The target is small ribosomal subunit protein uS3.

Target sequence: MGQKVNPISFRLQVHKNWDSRWFASKKDFANWLAEDIKIREVIEKKFAARPTIHRIEIERSANLITVTIHTAKAGVVIGRGGAGVTELKGQIEKIASLPVRINIEEVKRPELSAKLVAENIARQLERRINFRRATKMSAQNTMNAGAKGIRIEVAGRLNNAEMARREKISEGSVSLHTLRNDIDFHTARAQMPNGAGIVGVKVWINKGERS

Starting minibinder sequence: GPYDYYENPPSMKIWYENGRVQAVPLGLPPGSPRTEAFKRLLRSLLASDLDLSPDVREIVERMLEYLESQ

Predicted complex (target, then binder):
């Protein structure tokens, strides 16, 4: 009856009650991750030809899935009269076990997203745009948007050359050794037309913010 | 046990990088009881007889890697 109340034991009891309500069963959690993977694939594939998706956040409550799409071009995602969002919601609800809400957020400075820069360079190369022009214009746009530095590397049969080569440009302050923890980085692939192979695109952006 | 330990998993940030999925759970301070409970869930999933798809297994591994590196 006279049980000693230890402050640590009391805090552990309170934490245990809160923790016991935090997670679904292992199988339910695995199913949620599988749904997230499929939802992301649907969204990314829809805009693969004209990359506009910076980030997809998926949040789940007991009775609702909220998908927040961060995009450079909200109008492209929403579509004419909202038809794009309506179609996307229908596709996602076929996958999801709960009702879905879609939020569209516009990215203020898409030129600072390594993902968007890399993917858009890859799509330009697939359209046979000169790699020097594509990379130089992208680097200038990123620097004009306020980046501290950018590095772009392209590798493969550039301009349909017979031999693969690697070309790179840098502007501003980018050091791979010094900035690894502070850099936005992304790799994209360009599937060249008519079986001309793959061109790899790597982008590093120093945004000047430190964590 | 007398508890369902895992009702509300944390929000998470998932993206593809270098053709590989990356996953970072959010709102899990290093060393907190919630973080340690979530790590136990992730380890338990990897050790279980559940038939995890390769993609799901990779996400779980990336999340655990992130949490253990903090």
């Amino acid at each position: 009856m006279g049980q000693k109340v230890n402050p640590i034991s009391f805090r552990l009891q309170v934490h245990k009650n809160w923790d016991s309500r935090w997670f679904a069963s292992k199988k339910d959690f695995a199913n949620w991750l599988a749904e997230d993977i499929k939802i992301r694939e649907v969204i990314e594939k829809k805009f693969a030809a004209r990359p506009t998706i910076h980030r997809i956040e998926i949040e789940r409550s007991a009775n609702l899935i909220t998908v927040t799409i961060h995009t450079a071009k909200a109008g492209v995602v929403i579509g004419r009269g909202g038809a794009g969002v309506t179609e996307l919601k229908g596709q996602i609800e076929k996958i999801a076990s709960l009702p879905v809400r879609i939020n569209i957020e516009e990215v203020k400075r898409p030129e600072l997203s390594a993902k968007l820069v890399a993917e858009n360079i890859a799509r330009q190369l697939e359209r046979r745009i000169n790699f020097r022009r594509a990379t130089k214009m992208s680097a200038q746009n990123t620097m004009n948007a306020g980046a501290k530095g950018i590095r772009i590397e392209v590798a493969g049969r550039l301009n349909n050359a017979e031999m693969a080569r690697r070309e790179k440009i840098s502007e501003g302050s980018v050091s791979l050794h010094t900035l690894r923890n502070d850099i936005d980085f992304h790799t994209a692939r360009a599937q060249m037309p008519n079986g001309a192979g793959i061109v790899g695109v790597k982008v590093w952006i120093n945004k000047g913010e430190r964590s | 046990g007398p508890y369902d330990y895992y009702e509300n998993p944390p929000s998470m940030k998932i993206w593809y990088e270098n053709g590989r999925v990356q996953a970072v759970p959010l709102g899990l301070p290093p060393g907190s009881p919630r973080t340690e409970a979530f790590k136990r869930l992730l380890r338990s999933l990897l050790a279980s007889d559940l038939d995890l798809s390769p993609d799901v297994r990779e996400i779980v591994e990336r999340m655990l890697e992130y949490l253990e590196s903090q």

All structures and outcomes below are computed predictions, and none has been tested experimentally.

## Trial 1: L45->K

Binder edit L45->K is predicted to be very harmful relative to the parent, meaning the best design so far, here the starting sequence. L45, in helix 1, rests against target K26 and F29, whereas the variant cannot be placed reliably. Lysine probably suits neither the aromatic ring of F29 nor the like charge of K26.

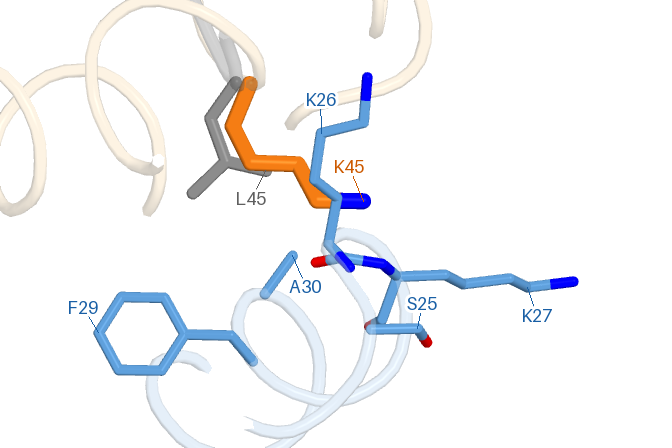
L45->K overlaid on the parent's pose near target K26 and F29, with the old side chain gray, the new one orange and target residues blue. These views use one predicted model apiece and draw its polar contacts as dashes; the discussion ignores those that don't recur across predictions.

## Trial 2: R34->I

Predicted binding is weaker with R34->I. In the parent, this helix 1 arginine lies against target W22; with isoleucine, the binder's position is uncertain. A short, branched side chain may cover the indole ring less well.

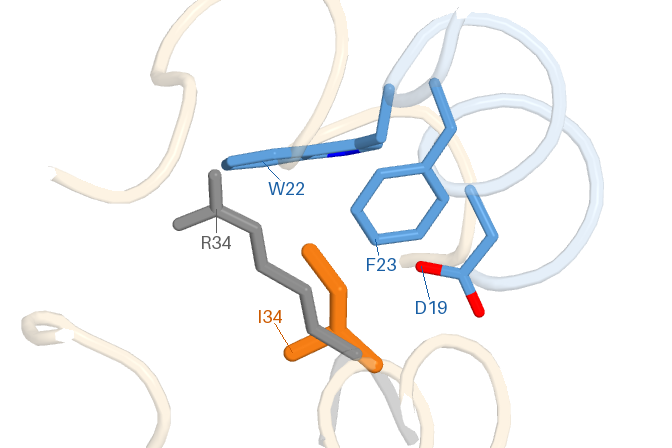
R34->I on the parent's pose, beside target D19, W22 and F23.

## Trial 3: Y3->H + V56->M

Y3->H + V56->M is predicted to be very harmful. Binder loop residue Y3 only grazes target N17, while V56 in helix 2 sits against target L33 and A34. The variant has no dependable pose. Methionine might crowd the target helix, but the edits cannot be judged separately.

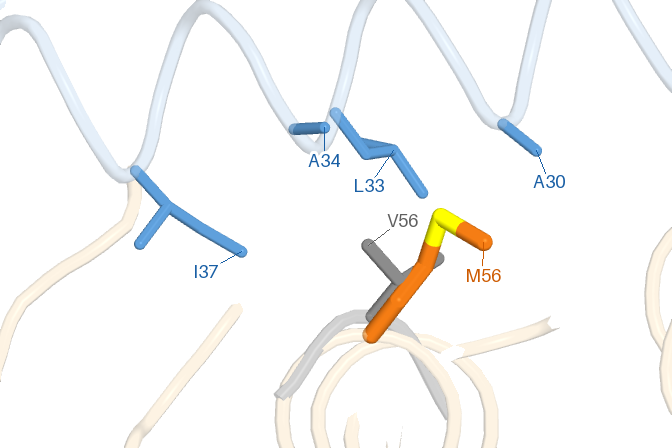
V56->M on the parent's pose, with target A30, L33, A34 and I37.

## Trial 4: Y5->I + E7->M

With Y5->I + E7->M, predicted binding is much weaker. In binder strand 1, Y5 brushes target R21 and W22, and E7 forms a salt bridge with R21. No clear binding mode emerges for the variant. Losing the charge pair is a plausible cause, although Y5->I may contribute.

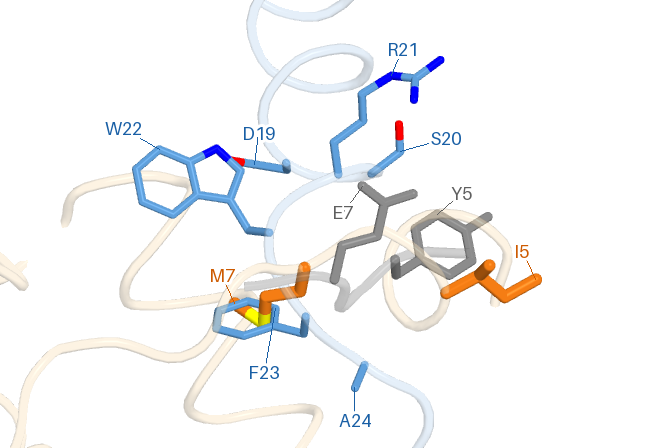
Y5->I + E7->M on the parent's pose, along target D19 to A24.

## Trial 5: D4->F

D4->F is predicted to be very harmful. Binder loop residue D4 has no persistent target contact in this parent, and the variant's placement is unreliable, so the contacts do not explain the result.

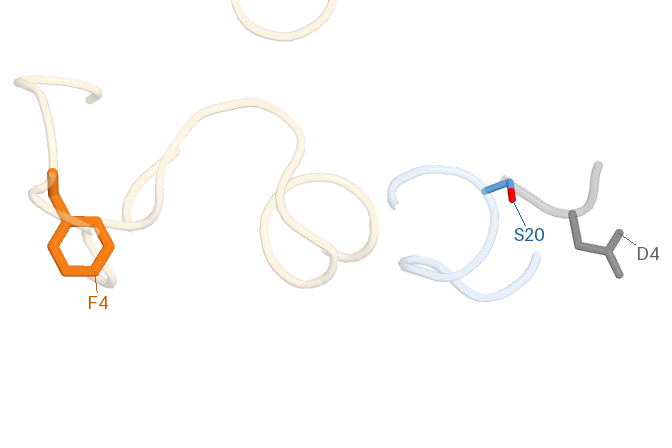
D4->F on the parent's pose, near target S20.

## Trial 6: E7->M + S44->M

Predicted binding is much weaker for E7->M + S44->M. Binder E7 pairs with target R21, and S44 in helix 1 hydrogen-bonds to target K26. Methionine is a poor substitute in either polar role, which may be why no convincing complex forms. Neither this trial nor trial 4 isolates E7->M.

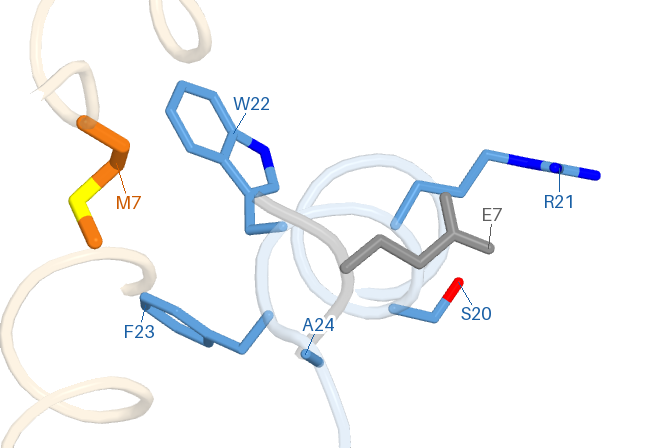
E7->M on the parent's pose, with target R21, W22 and F23.

## Trial 7: P33->Q

P33->Q is predicted to be very harmful. The helix 1 proline lies against target H15, and the glutamine variant has no well-defined pose. The proline ring may matter for its compact contact, its restraint of the backbone, or both.

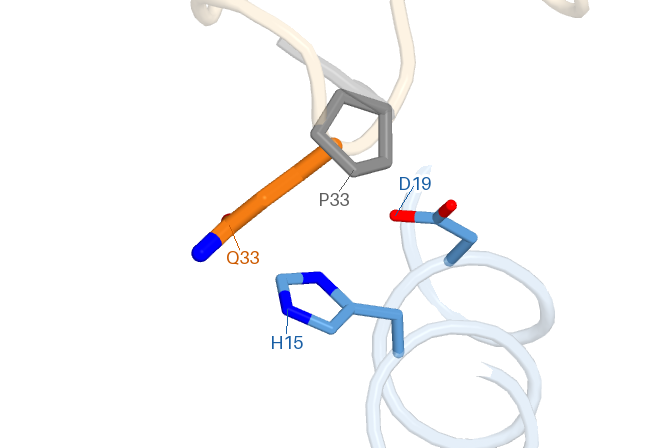
P33->Q on the parent's pose, near target H15 and D19.

## Trial 8: R34->E

R34->E gives weaker predicted binding. The parent's arginine meets target W22, while the variant's contacts cannot be assigned. Since isoleucine and glutamate both fall short, a long, positively charged side chain may be what suits this aromatic neighbor.

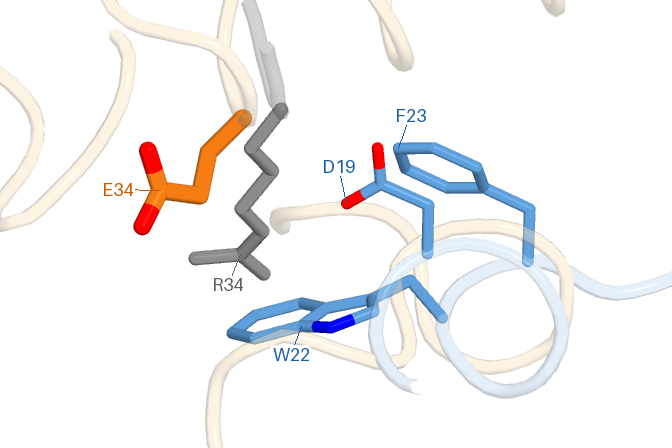
R34->E on the parent's pose, beside target D19, W22 and F23.

## Trial 9: N8->M

N8->M is predicted to be harmful, so the starting design remains the parent. Binder loop residue N8 makes only glancing contact with target W22, and the variant is not placed with confidence. So light a contact does not account for the loss.

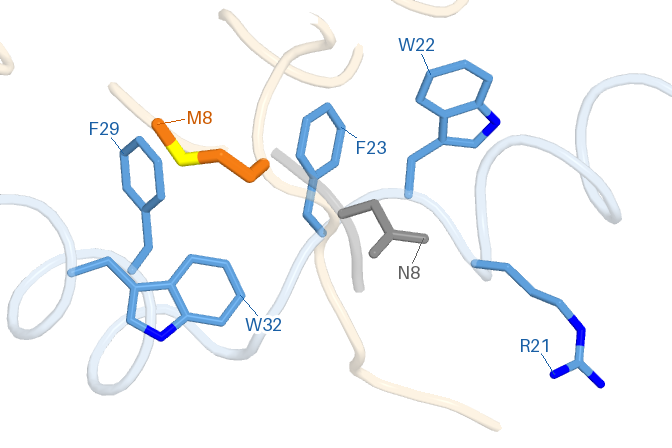
N8->M on the parent's pose, near target W22, F29 and W32.

## Trial 10: M12->Y

With M12->Y, predicted binding is much stronger, and the variant becomes the parent. In binder strand 2, methionine contacts only target F29. Tyrosine keeps that contact, reaches target L33, D36 and R60, and hydrogen-bonds to D36 and R60; its backbone also pairs with that of R60.

The ring likely fits the nonpolar surface while the hydroxyl serves its polar edge. This apparently outweighs losing binder I14's backbone hydrogen bond to target R40 and binder M63's contact with target L33.

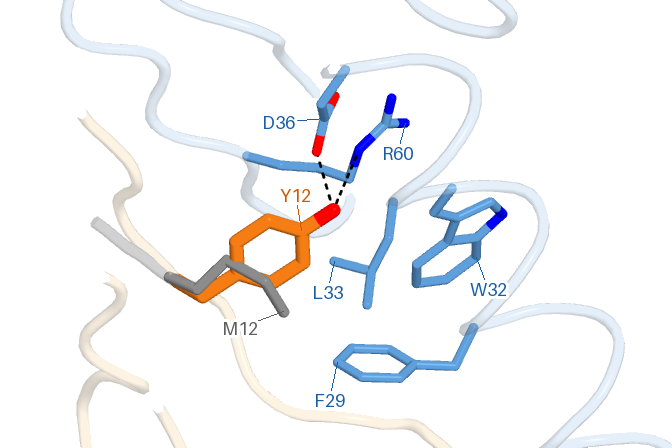
M12->Y with the old binder overlaid on the new pose, among target F29, L33, D36 and R60.

## Trial 11: Y6->I + L41->F

Y6->I + L41->F is predicted to be helpful, and both edits join Y12 in the parent. In strand 1, Y6 lies against target W18, whereas I6 contacts target A24 and forms a backbone hydrogen bond with it. In helix 1, F41 retains leucine's contacts with target S25 and K26 and exchanges W22 for F29.

Binder D4 also gains contact with target K26, and binder Y5 with target A24 and S25, while binder A37 leaves target W22. Isoleucine may favor strand pairing and phenylalanine aromatic packing, but neither can be credited alone.

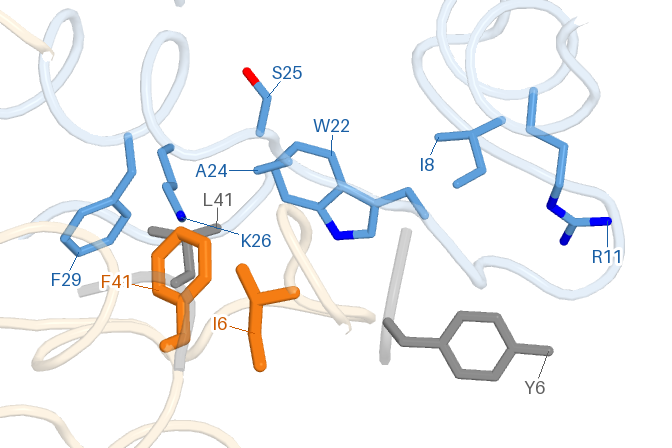
Y6->I + L41->F, with target W22, A24, S25, K26 and F29.

## Trial 12: Y16->K

Y16->K is predicted to be harmless but offers no gain, and is not kept. Either side chain at this strand 2 position rests against target R40, suggesting that the contact does not require a ring.

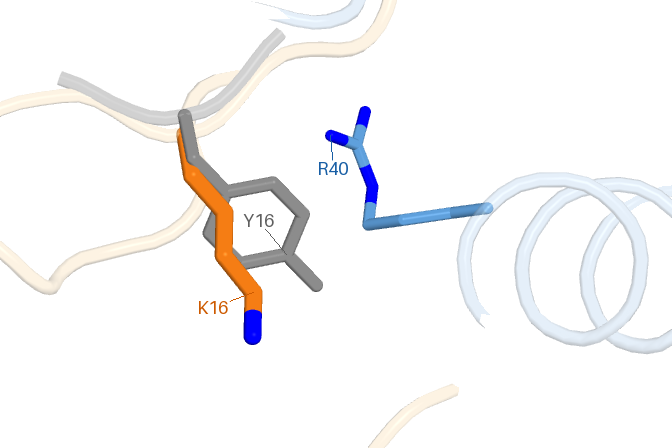
Y16->K beside target R40.

## Trial 13: I6->Q

Predicted binding is much weaker after I6->Q. Isoleucine's packing and backbone bond with target A24 give way to a faint contact with target F23, and the binder shifts. Binder D4 and Y5 lose their packing along target A24 to K26, while binder Y12 gains target W22, and binder F38 and F41 gain target F23. A beta-branched, nonpolar residue probably helps hold strand 1 in register.

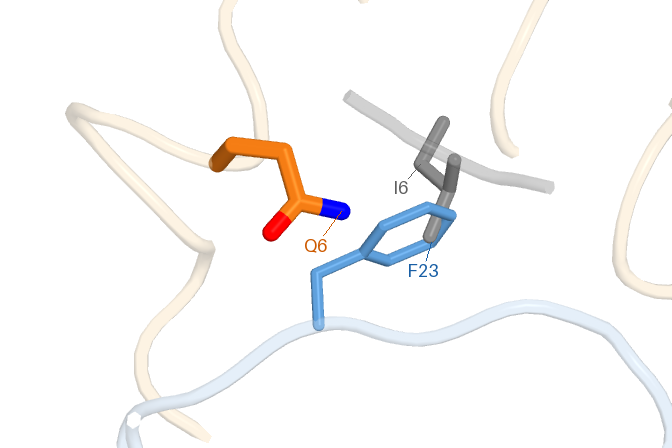
I6->Q with the old binder overlaid on the new pose, near target F23.

## Trial 14: F41->E + V60->S

F41->E + V60->S is predicted to be very harmful. Binder F41 covers target S25, K26 and F29, while V60 in helix 2 scarcely reaches target L33. The variant lacks a reliable pose. Burying a charge beside F29 could be costly, and serine could also loosen the binder's own fold.

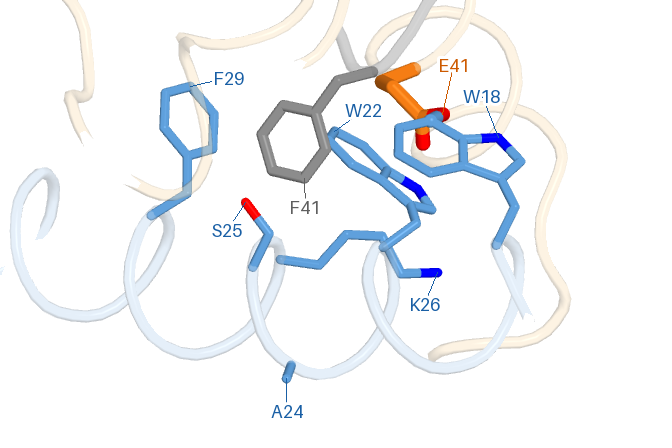
F41->E among target S25, K26 and F29.

## Trial 15: D4->Q + P9->Y

For D4->Q + P9->Y, predicted binding is much weaker. Both are binder loop positions: in this parent, D4 forms a salt bridge and a backbone hydrogen bond with target K26, and P9 nestles against target W22 and W32. The variant's placement is uncertain. Lost charge, added bulk or both may be responsible.

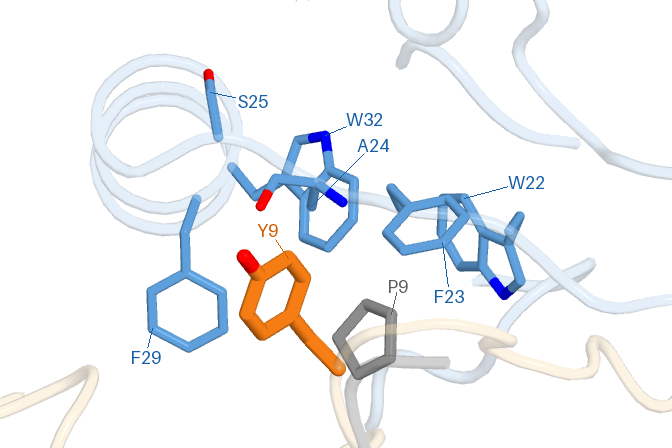
P9->Y on the parent's pose, near target W22, F29 and W32.

## Trial 16: D55->L

D55->L leaves predicted binding about the same, and the parent stands. Both residues contact target I37 from helix 2. Leucine removes a negative charge close to target E41, so that repulsion seems minor or is offset by something else.

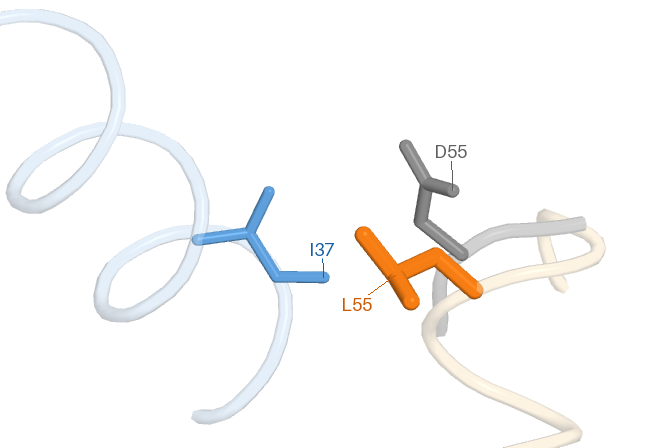
D55->L beside target I37.

## Trial 17: I14->L

I14->L is predicted to be harmless, with no advantage, and is not carried forward. In strand 2, leucine preserves the contact with target D36 and the backbone hydrogen bond with target I58, which probably explains the tolerance. Binder K13 loses its salt bridge to target E57 at no evident net cost.

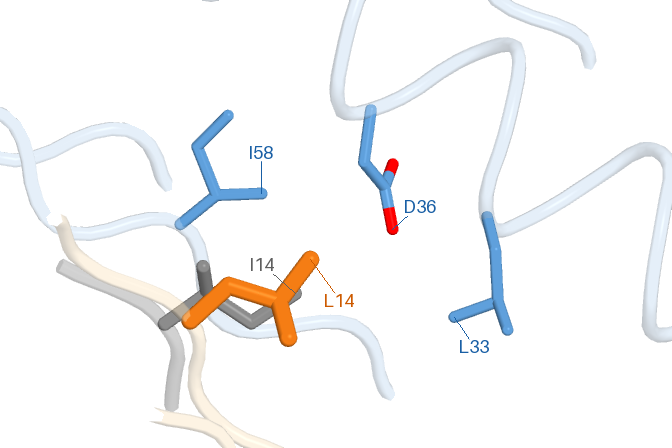
I14->L with target L33, D36 and I58.

## Trial 18: Y12->K + V56->F

Y12->K + V56->F is predicted to be very harmful. Binder Y12 spans target F29, L33, D36 and R60, and V56 fits against target A30, L33 and A34. The variant has no trustworthy pose. Lysine may fail to replace the ring and hydroxyl, and phenylalanine may be too large; their shares are unresolved.

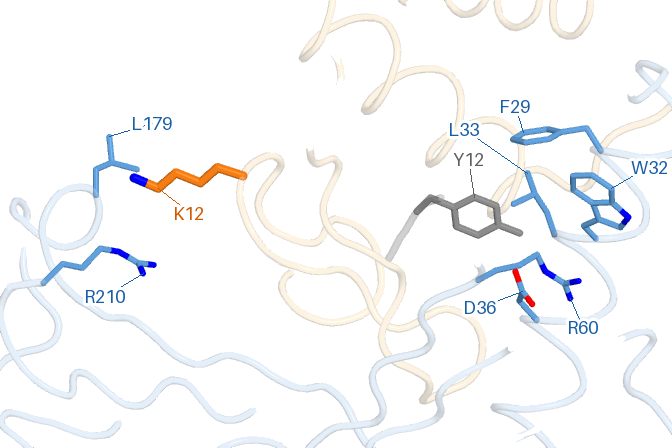
Y12->K on the parent's pose, among target F29, L33, D36 and R60.

## Resulting design

The best design overall is that of trial 11, carrying Y6->I + M12->Y + L41->F. Its predicted binding is much stronger than the starting design's, and its interface is modelled with confidence.

Final sequence: GPYDYIENPPSYKIWYENGRVQAVPLGLPPGSPRTEAFKRFLRSLLASDLDLSPDVREIVERMLEYLESQ

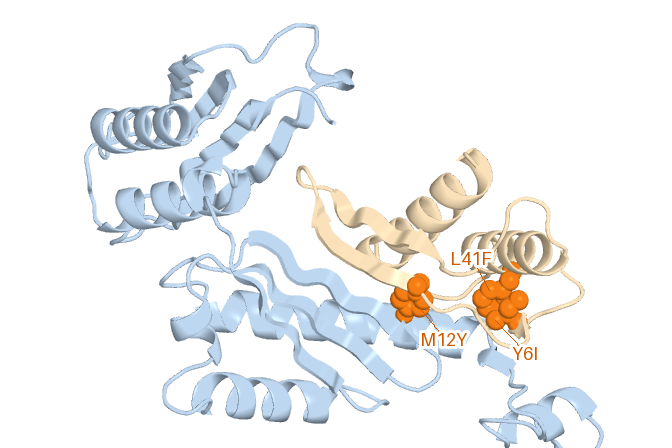
The whole final complex, with the target pale blue, the binder pale orange and binder I6, Y12 and F41 as orange spheres.

## What the predictions favor

The predictions favor a binder that covers the nonpolar face of the target helix around F29 and L33 and pairs its backbone with the neighboring target segments. Tyrosine at binder position 12 has the clearest support, combining aromatic packing with hydrogen bonds to target D36 and R60. Nonpolar binder residues F38, F41, L42 and M63 surround target F29, while binder V56 and I59 continue along that helix.

For backbone pairing, isoleucine is strongly preferred to glutamine at binder position 6, opposite target A24, while isoleucine and leucine serve alike at position 14, opposite target I58. Target K26 is met by acidic D4, polar S44 and nonpolar L45 of the binder. Binder positions 16 and 55 tolerate lysine and leucine, respectively.

The predictions argue against lysine at binder position 45 and, on evidence from paired edits only, against charge at 12 or 41 and extra bulk at 56. In the starting design they also favor retaining D4, N8, P33 and R34, so sparse target contact is no assurance that a position can be changed freely.